# A helical minibinder on the sheet of a GrlR family protein

The surface covered in this study is a face of β-sheet, edged by loops, on a GrlR family regulatory protein from Alcaligenes. It mixes glycines and hydrophobic side chains with polar and charged ones. The binder is a helical miniprotein of 70 residues.

Target sequence: MLDGFWTVSFSATTDMGAGVIAIQGGKATGGDSSFTYIGTITEDESGNFAGELKVDRHNNLLPAVIPGMDNYTLAISGRVSGASFEATGRVKGNESIQMTIKGKKVA

Starting binder sequence: NSSPFSKETLQAMAGVYLYLVKNKGPDSETFQTFLSIMEKVEEEMDEEEREILEALLEIAKEAAEEFLSQ

Modelled complex:
Amino acid sequence: MLDGFWTVSFSATTDMGAGVIAIQGGKATGGDSSFTYIGTITEDESGNFAGELKVDRHNNLLPAVIPGMDNYTLAISGRVSGASFEATGRVKGNESIQMTIKGKKVA
Amino acid sequence: NSSPFSKETLQAMAGVYLYLVKNKGPDSETFQTFLSIMEKVEEEMDEEEREILEALLEIAKEAAEEFLSQ
Repeated sequence: MLDGFWTVSFSATTDMGAGVIAIQGGKATGGDSSFTYIGTITEDESGNFAGELKVDRHNNLLPAVIPGMDNYTLAISGRVSGASFEATGRVKGNESIQMTIKGKKVA
Repeated sequence: NSSPFSKETLQAMAGVYLYLVKNKGPDSETFQTFLSIMEKVEEEMDEEEREILEALLEIAKEAAEEFLSQ
């Protein structure tokens, strides 16, 4: 079940990042020290989920995990099992850019 | 690492919190949803983790204000 608060790790090419995301009622809200993630995610009864997250920079303290991209939308698909999930994100409009996302539920 | 509340996690929470209050407003559904979940999560923190988050919120507030005021 996706509803909850998660720590997430994500990797694209050679870079890695970490953040948090809160999911409730199909709404996802989160971020890291440099970016916000806001969007919608739909989970089926088998634990598969899909959705979209808007990713926007909120400060210039650290470089982006995806070099040169400060604002983009990720198409997300994955599977949740217990207190863990794994997902793939693809940048809309630049589909060669993908990232692997793994989550651990905190609460 | 046994704690889910690493320094990086606390930094992310502070950044998102302040960004949402500044850009969506304190009365927005987006911020209120995040806040309600954060309040539940804070019950799982120890005192040191909460103190770190409070300090980071002050720093993130100043940084976000400088960025958004451009």

All structures and binding outcomes here are predictions, with no experimental measurement behind them. Each trial changes the parent, meaning the best design so far, and is judged against it. Residues belong to the binder unless they are identified as the target's.

## Helices 1 and 2 and the face of the sheet

Trial 1 sets A12K/I37Y against the starting design: the variant is predicted to bind more weakly. The changes put a long cationic side chain on helix 1 and a bulky aromatic one on helix 2. Neither design can be placed reliably on the target, so contacts offer no explanation.

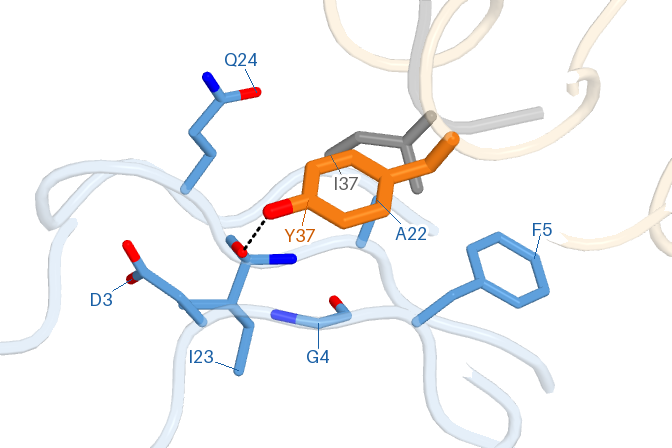
I37Y near target F5, A22 and Q24, with the old side chain in gray, the new one in orange and target residues in blue. Here and below, any dashes link polar atoms that lie close in one sampled model; the text follows the consensus of the predictions, so the two can differ.

In trial 2, with K24M/E29I, the predicted interaction is weakened. A charged residue on each of the first two helices becomes hydrophobic, but the binder's position remains uncertain, and so does the cause of the loss.

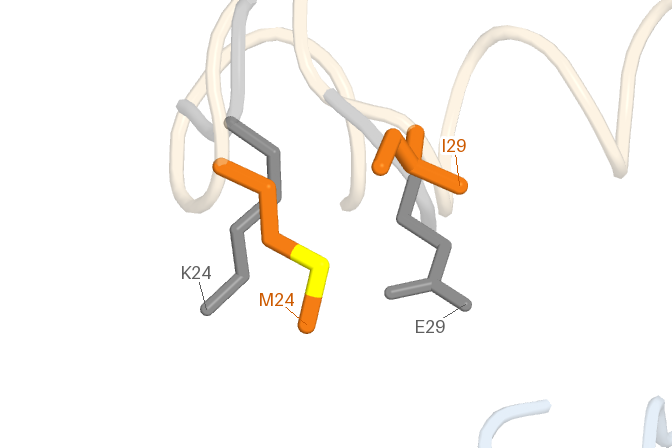
K24M/E29I, with the old binder laid onto the new pose and no target residue near enough to draw.

With I37G, in trial 3, predicted binding improves greatly. The binder now has a well-defined position, in which G37 of helix 2 just grazes target F5 and A22. Glycine usually costs a helix some stability and has no side chain to bury, so the likely benefit is room: isoleucine may have held the helix off the sheet. This variant becomes the parent.

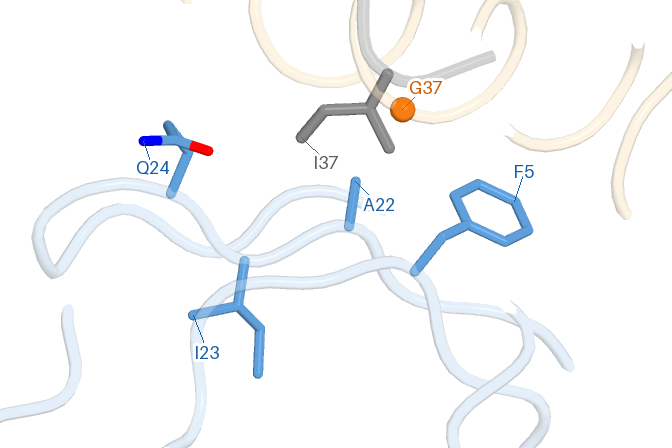
I37G beside target F5, A22, I23 and Q24.

Trial 4 compares A12F/F34Q with the new parent: the variant is expected to bind far more weakly. In the parent, A12 rests against target D32, while F34 lies across target F5, V20, T29 and G30. The variant has no dependable placement. Crowding at position 12 and a polar amide in place of the ring at 34 are both plausible causes.

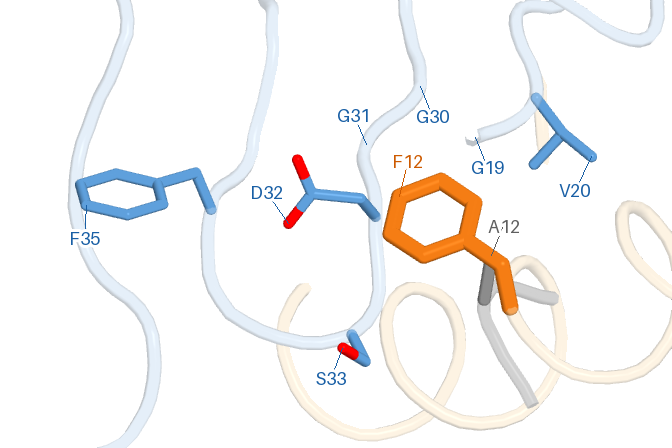
A12F, laid onto the earlier design's pose, among target V20, G31, D32 and S33.

## The margins of the sheet and the neighboring loops

In the E29W/T33S variant of trial 5, the modelled interaction is greatly weakened. W29 still lies against target K27, but cannot form the salt bridge that glutamate makes with it. T33 packs against target T29, whereas serine, a methyl group smaller, only brushes target A22, Q24 and T29. Farther away, E8 leaves target A18, and F67 leaves target H58 and N59, which suggests that the binder shifts. Either change could be responsible.

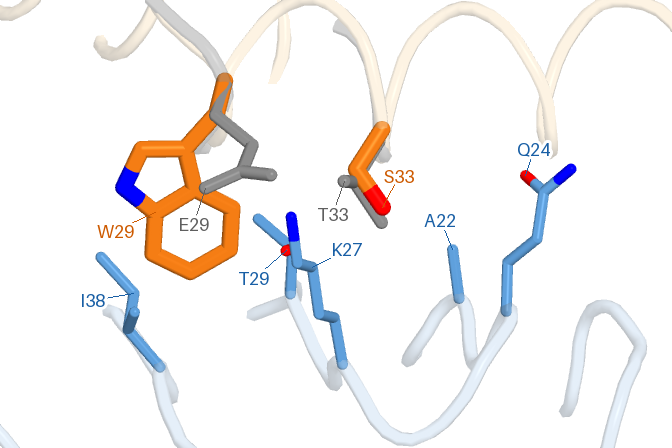
E29W/T33S with target A22, Q24, K27 and T29.

With A12G, in trial 6, predicted binding weakens sharply. The alanine methyl sits against target D32; glycine hardly reaches target D32 or S33, and the same distant contacts of E8 and F67 disappear. Here the methyl probably fills a useful space and also steadies helix 1.

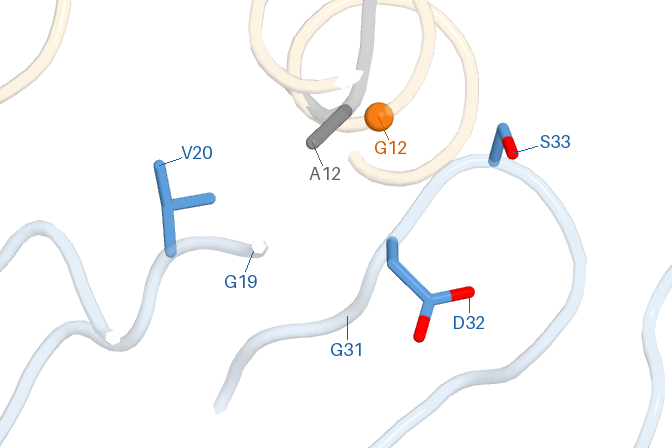
A12G near target V20, G31, D32 and S33.

Trial 7 tests E29P/F67A against the parent: weaker binding is predicted. Proline gives up the salt bridge and barely meets target K27. On helix 3, F67 lies along target H58, N59 and N60, whereas alanine makes no lasting contact. E8 also loses target A18. Both changes remove interactions, and their costs cannot be separated.

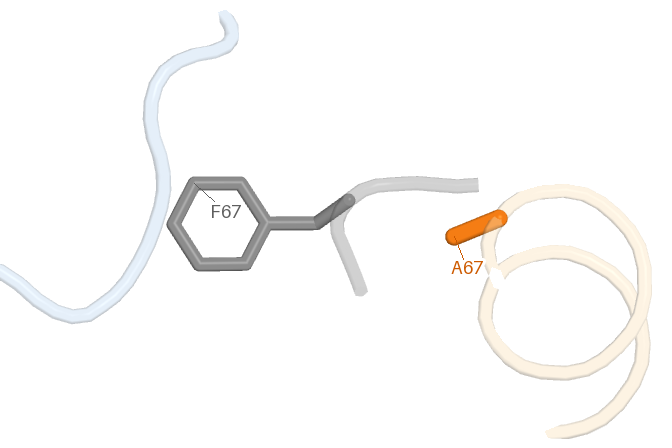
F67A, with the old binder laid onto the new pose and no target residue near enough to draw.

In trial 8, the E8W/K24V variant has a weakened predicted interaction. Tryptophan keeps the contact that E8 makes with target A18, adds a hydrogen bond to that residue's backbone and reaches target L62. Valine loses only the light touch of K24 on target I38. The contacts do not explain this result, and they show that a richer set of interactions need not mean a better design.

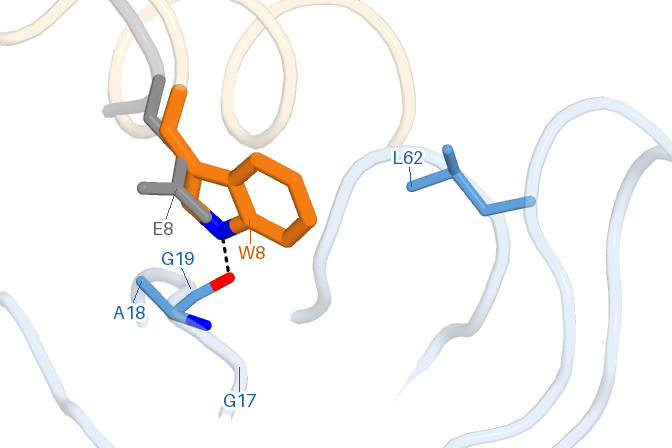
E8W beside target G17, A18, G19 and L62.

With F5V/V16N, in trial 9, computed binding weakens greatly. The binder's F5, in the loop before helix 1, leans on target V106, and the shorter valine loses that contact. N16 stays over target G30 and G31, as V16 does, and adds hydrogen bonds to the backbone of target G31 and D32; L20 also gains target T29. The new bonds may fail to repay the cost of stripping water from an amide, or the missing ring may matter more.

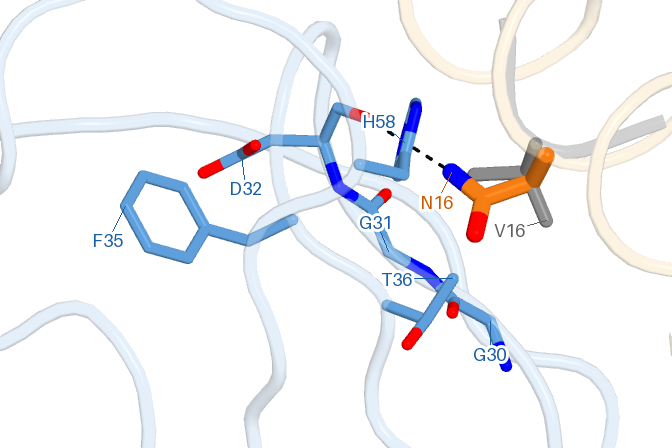
V16N over target G30, G31 and D32, with target T36 and H58 nearby.

## The middle of the interface

Trial 10 sets E8M/F34D against the parent: the variant is predicted to bind far more weakly. The parent's E8 touches target A18 and its F34 covers the patch around target F5 and V20, but the variant cannot be positioned with confidence. Burying a carboxylate on that largely nonpolar patch is the likelier problem, although a contribution from methionine is not excluded.

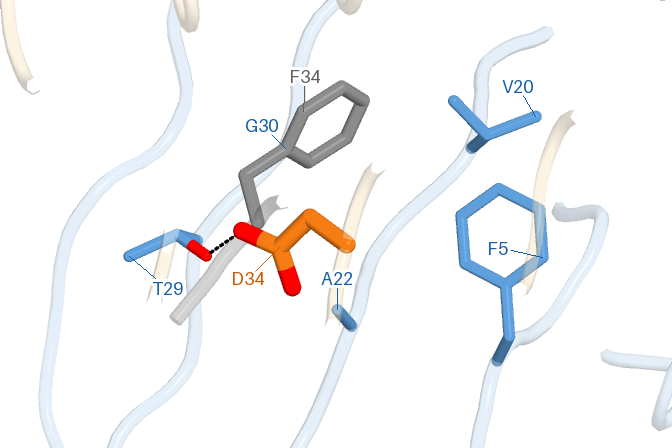
F34D with target F5, V20, A22, T29 and G30.

In the A12P variant of trial 11, the computed interaction is weakened. Proline retains the contact with target D32 and adds target V20, while E8 loses target A18. Proline lacks the backbone NH that a helix uses for hydrogen bonding, so distortion may outweigh the extra packing. Together with A12G, this suggests that position 12 suits a small, helix-forming residue.

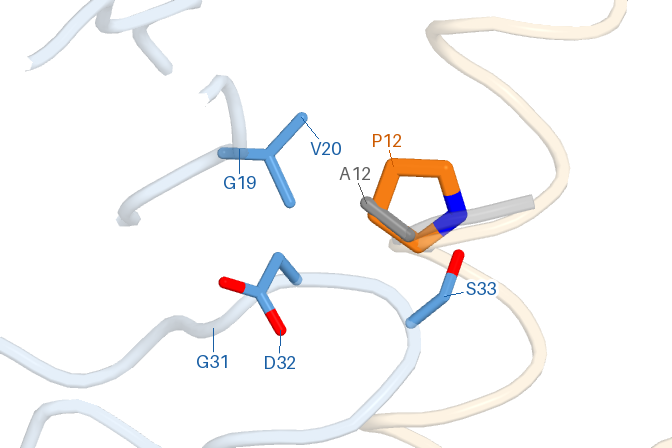
A12P near target G19, V20 and D32.

With F34Q alone, in trial 12, predicted binding weakens drastically. Once the ring spanning target F5, V20, T29 and G30 is replaced, the binder has no clear position. This change is therefore enough to produce a loss like that of trial 4, whatever A12F adds. A flexible polar amide appears to be a poor substitute for a flat hydrophobic surface.

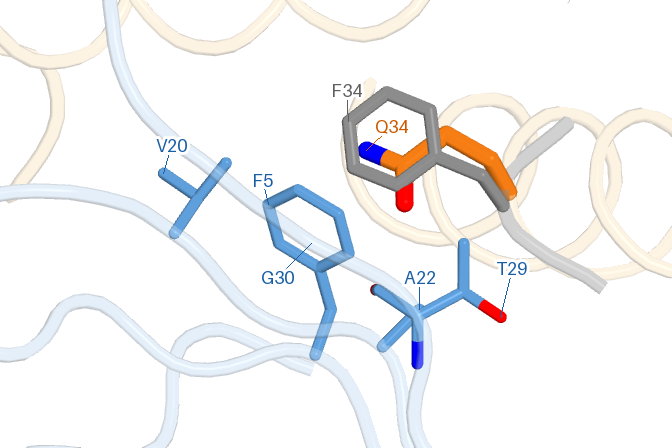
F34Q facing target F5, V20, T29 and G30.

Trial 13 compares T33I/F34V with the parent: the variant is expected to bind more weakly. Isoleucine trades the threonine's contact with target T29 for target A22, Q24 and K27. V34 keeps target T29 but falls short of target F5, V20 and G30. Hydrophobic character at 34 seems insufficient without reach, though the pair leaves the effect of I33 open.

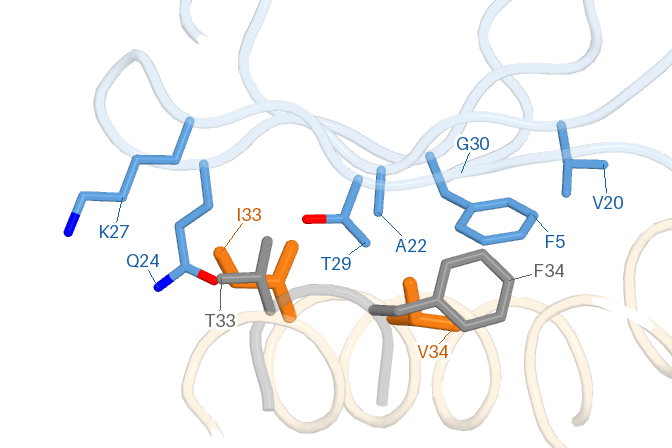
T33I/F34V with target F5, V20, A22, K27 and T29.

In trial 14, with F34L/G37V, the predicted interaction is greatly weakened. F34 and G37 lie about one helical turn apart, both next to target F5 in the parent, and the variant has no reliable placement. Valine restores a β-branched side chain like the original I37 and may bring back the same obstruction. Leucine may also fit less well than the flat ring.

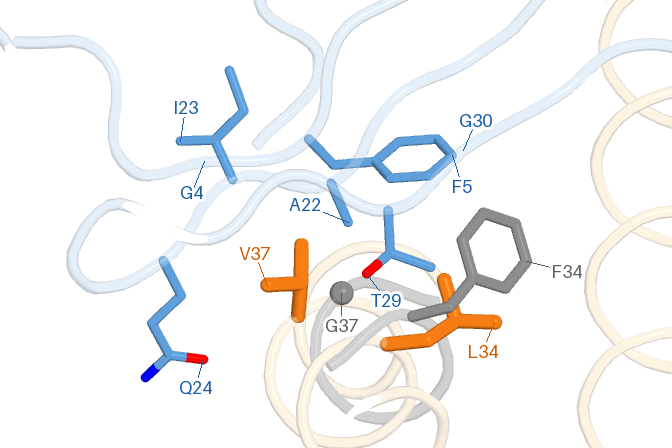
F34L/G37V near target F5, A22, T29 and G30.

## The flanks of the central patch

With T33I/V41A, in trial 15, predicted binding improves. Position 33 moves from target T29 to target A22 and K27, whose methyl group and aliphatic stem are suitable partners for isoleucine. A41 keeps the valine's contact with target F5 but gives up target V106. Better packing at 33, less bulk at 41, or both could account for the gain. F67 loses target H58, N59 and N60, so those contacts appear dispensable. Both changes pass into the new parent, and the result points to F34V as the probable liability in trial 13.

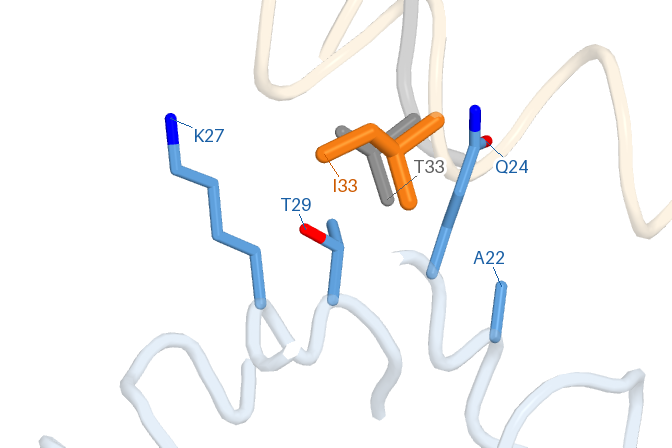
T33I beside target A22, Q24, K27 and T29.

Trial 16 tests T9I/G15A against that parent: the variant is predicted to bind more tightly. T9 only skims target T7 and V20, whereas isoleucine settles onto target T7, G19 and V20, plausibly using the space that a glycine leaves on the sheet. G15 lightly touches target H58, and alanine extends this faint contact to target D32 and S33; it may also stabilize helix 1. Neither change is tested alone, and both are carried forward.

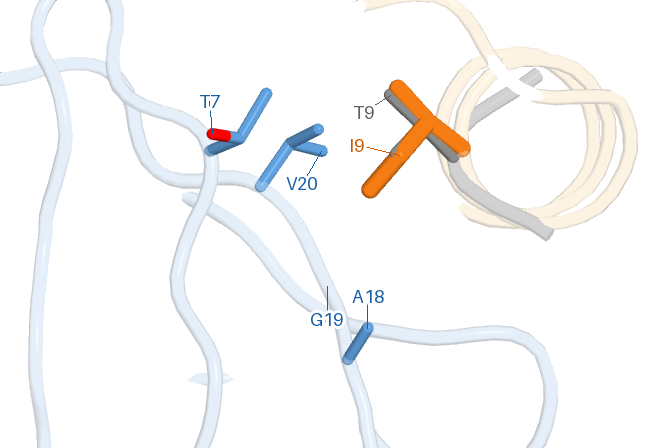
T9I over target T7, A18, G19 and V20.

## The C-terminal strand of the target and the adjoining patch

In the P4L/F34V variant of trial 17, the modelled interaction is weakened. Leucine keeps the proline's contact with target V106 and adds target K104, and E44 also reaches target V106. However, V34 again retains only target T29, and L20 loses its contact with that residue. Gains at the rim apparently do not make up for thinner packing in the middle.

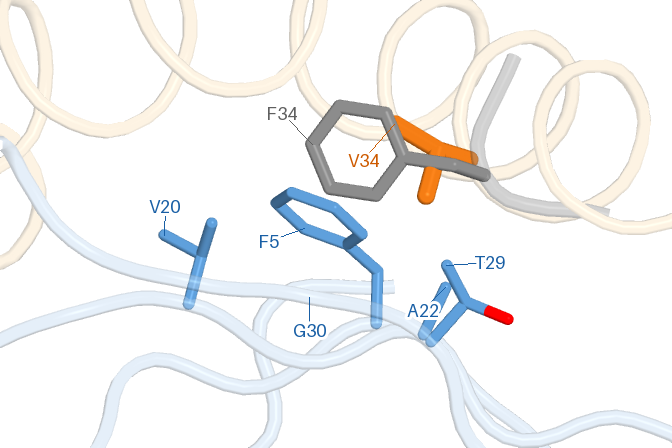
F34V with target F5, V20, A22, T29 and G30.

With K40A, in trial 18, predicted binding holds about steady. Lysine and alanine alike make only glancing contact with target A107, and the loss of M38's contact with target F5 has little apparent effect. The side chain at 40 seems to contribute little, and the parent is retained.

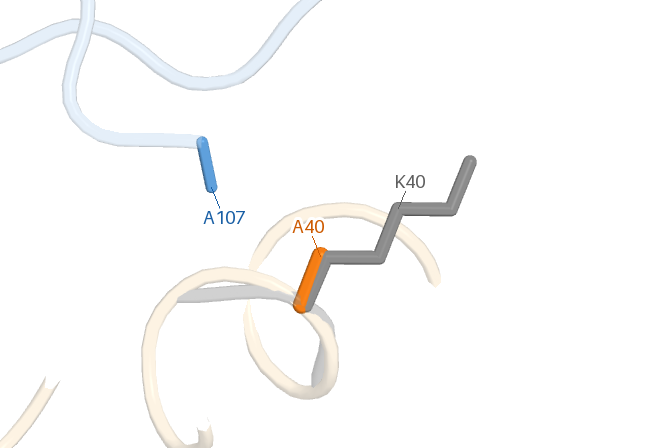
K40A next to target A107.

## The interface as a whole

The best design is the variant from trial 16, carrying T9I/G15A/T33I/I37G/V41A. It is predicted to bind far better than the starting design, and its interface is modelled with confidence.

Final binder sequence: NSSPFSKEILQAMAAVYLYLVKNKGPDSETFQIFLSGMEKAEEEMDEEEREILEALLEIAKEAAEEFLSQ

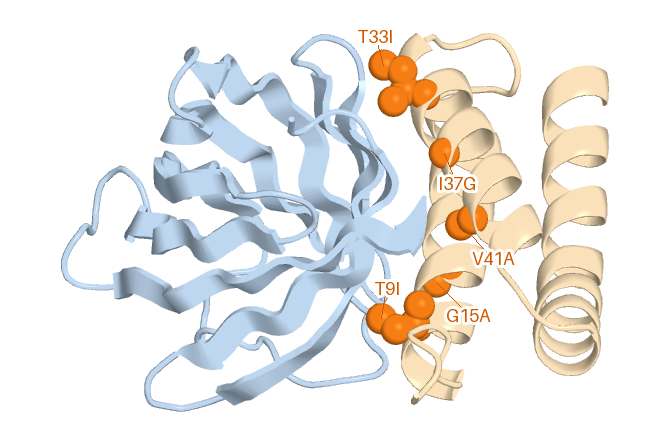
The whole final complex, with the target in pale blue, the binder in pale orange and the side chains that differ from the start as orange spheres.

The predictions favor two helices laid close against the sheet, with bulk and clearance in specific places. On helix 2, they favor phenylalanine at 34, spread over target F5, V20, T29 and G30, and glycine one turn along at 37. On helix 1, they favor alanine at 12 against target D32. Single changes support each of these preferences.

Around that center, the favored surface is mostly hydrophobic. I9 and M13 meet target V20, V16 covers target G30 and G31, I33 lies on target A22 and K27, and M38 and A41 meet target F5. The evidence for I9 with A15, and for I33 with A41, applies to each pair. At the rim, the binder's P4 and F5 rest on target V106, Y19 meets target T36 and H58, and E29 supplies a negative charge for target K27.

The predictions disfavor polar or smaller side chains at 34, bulk at 37, and glycine or proline at 12. More tentatively, they argue against a polar residue at 16, a shorter side chain at 5, or removing the acid at 29. They also give no support to adding hydrogen bonds or peripheral contacts at the expense of close hydrophobic packing.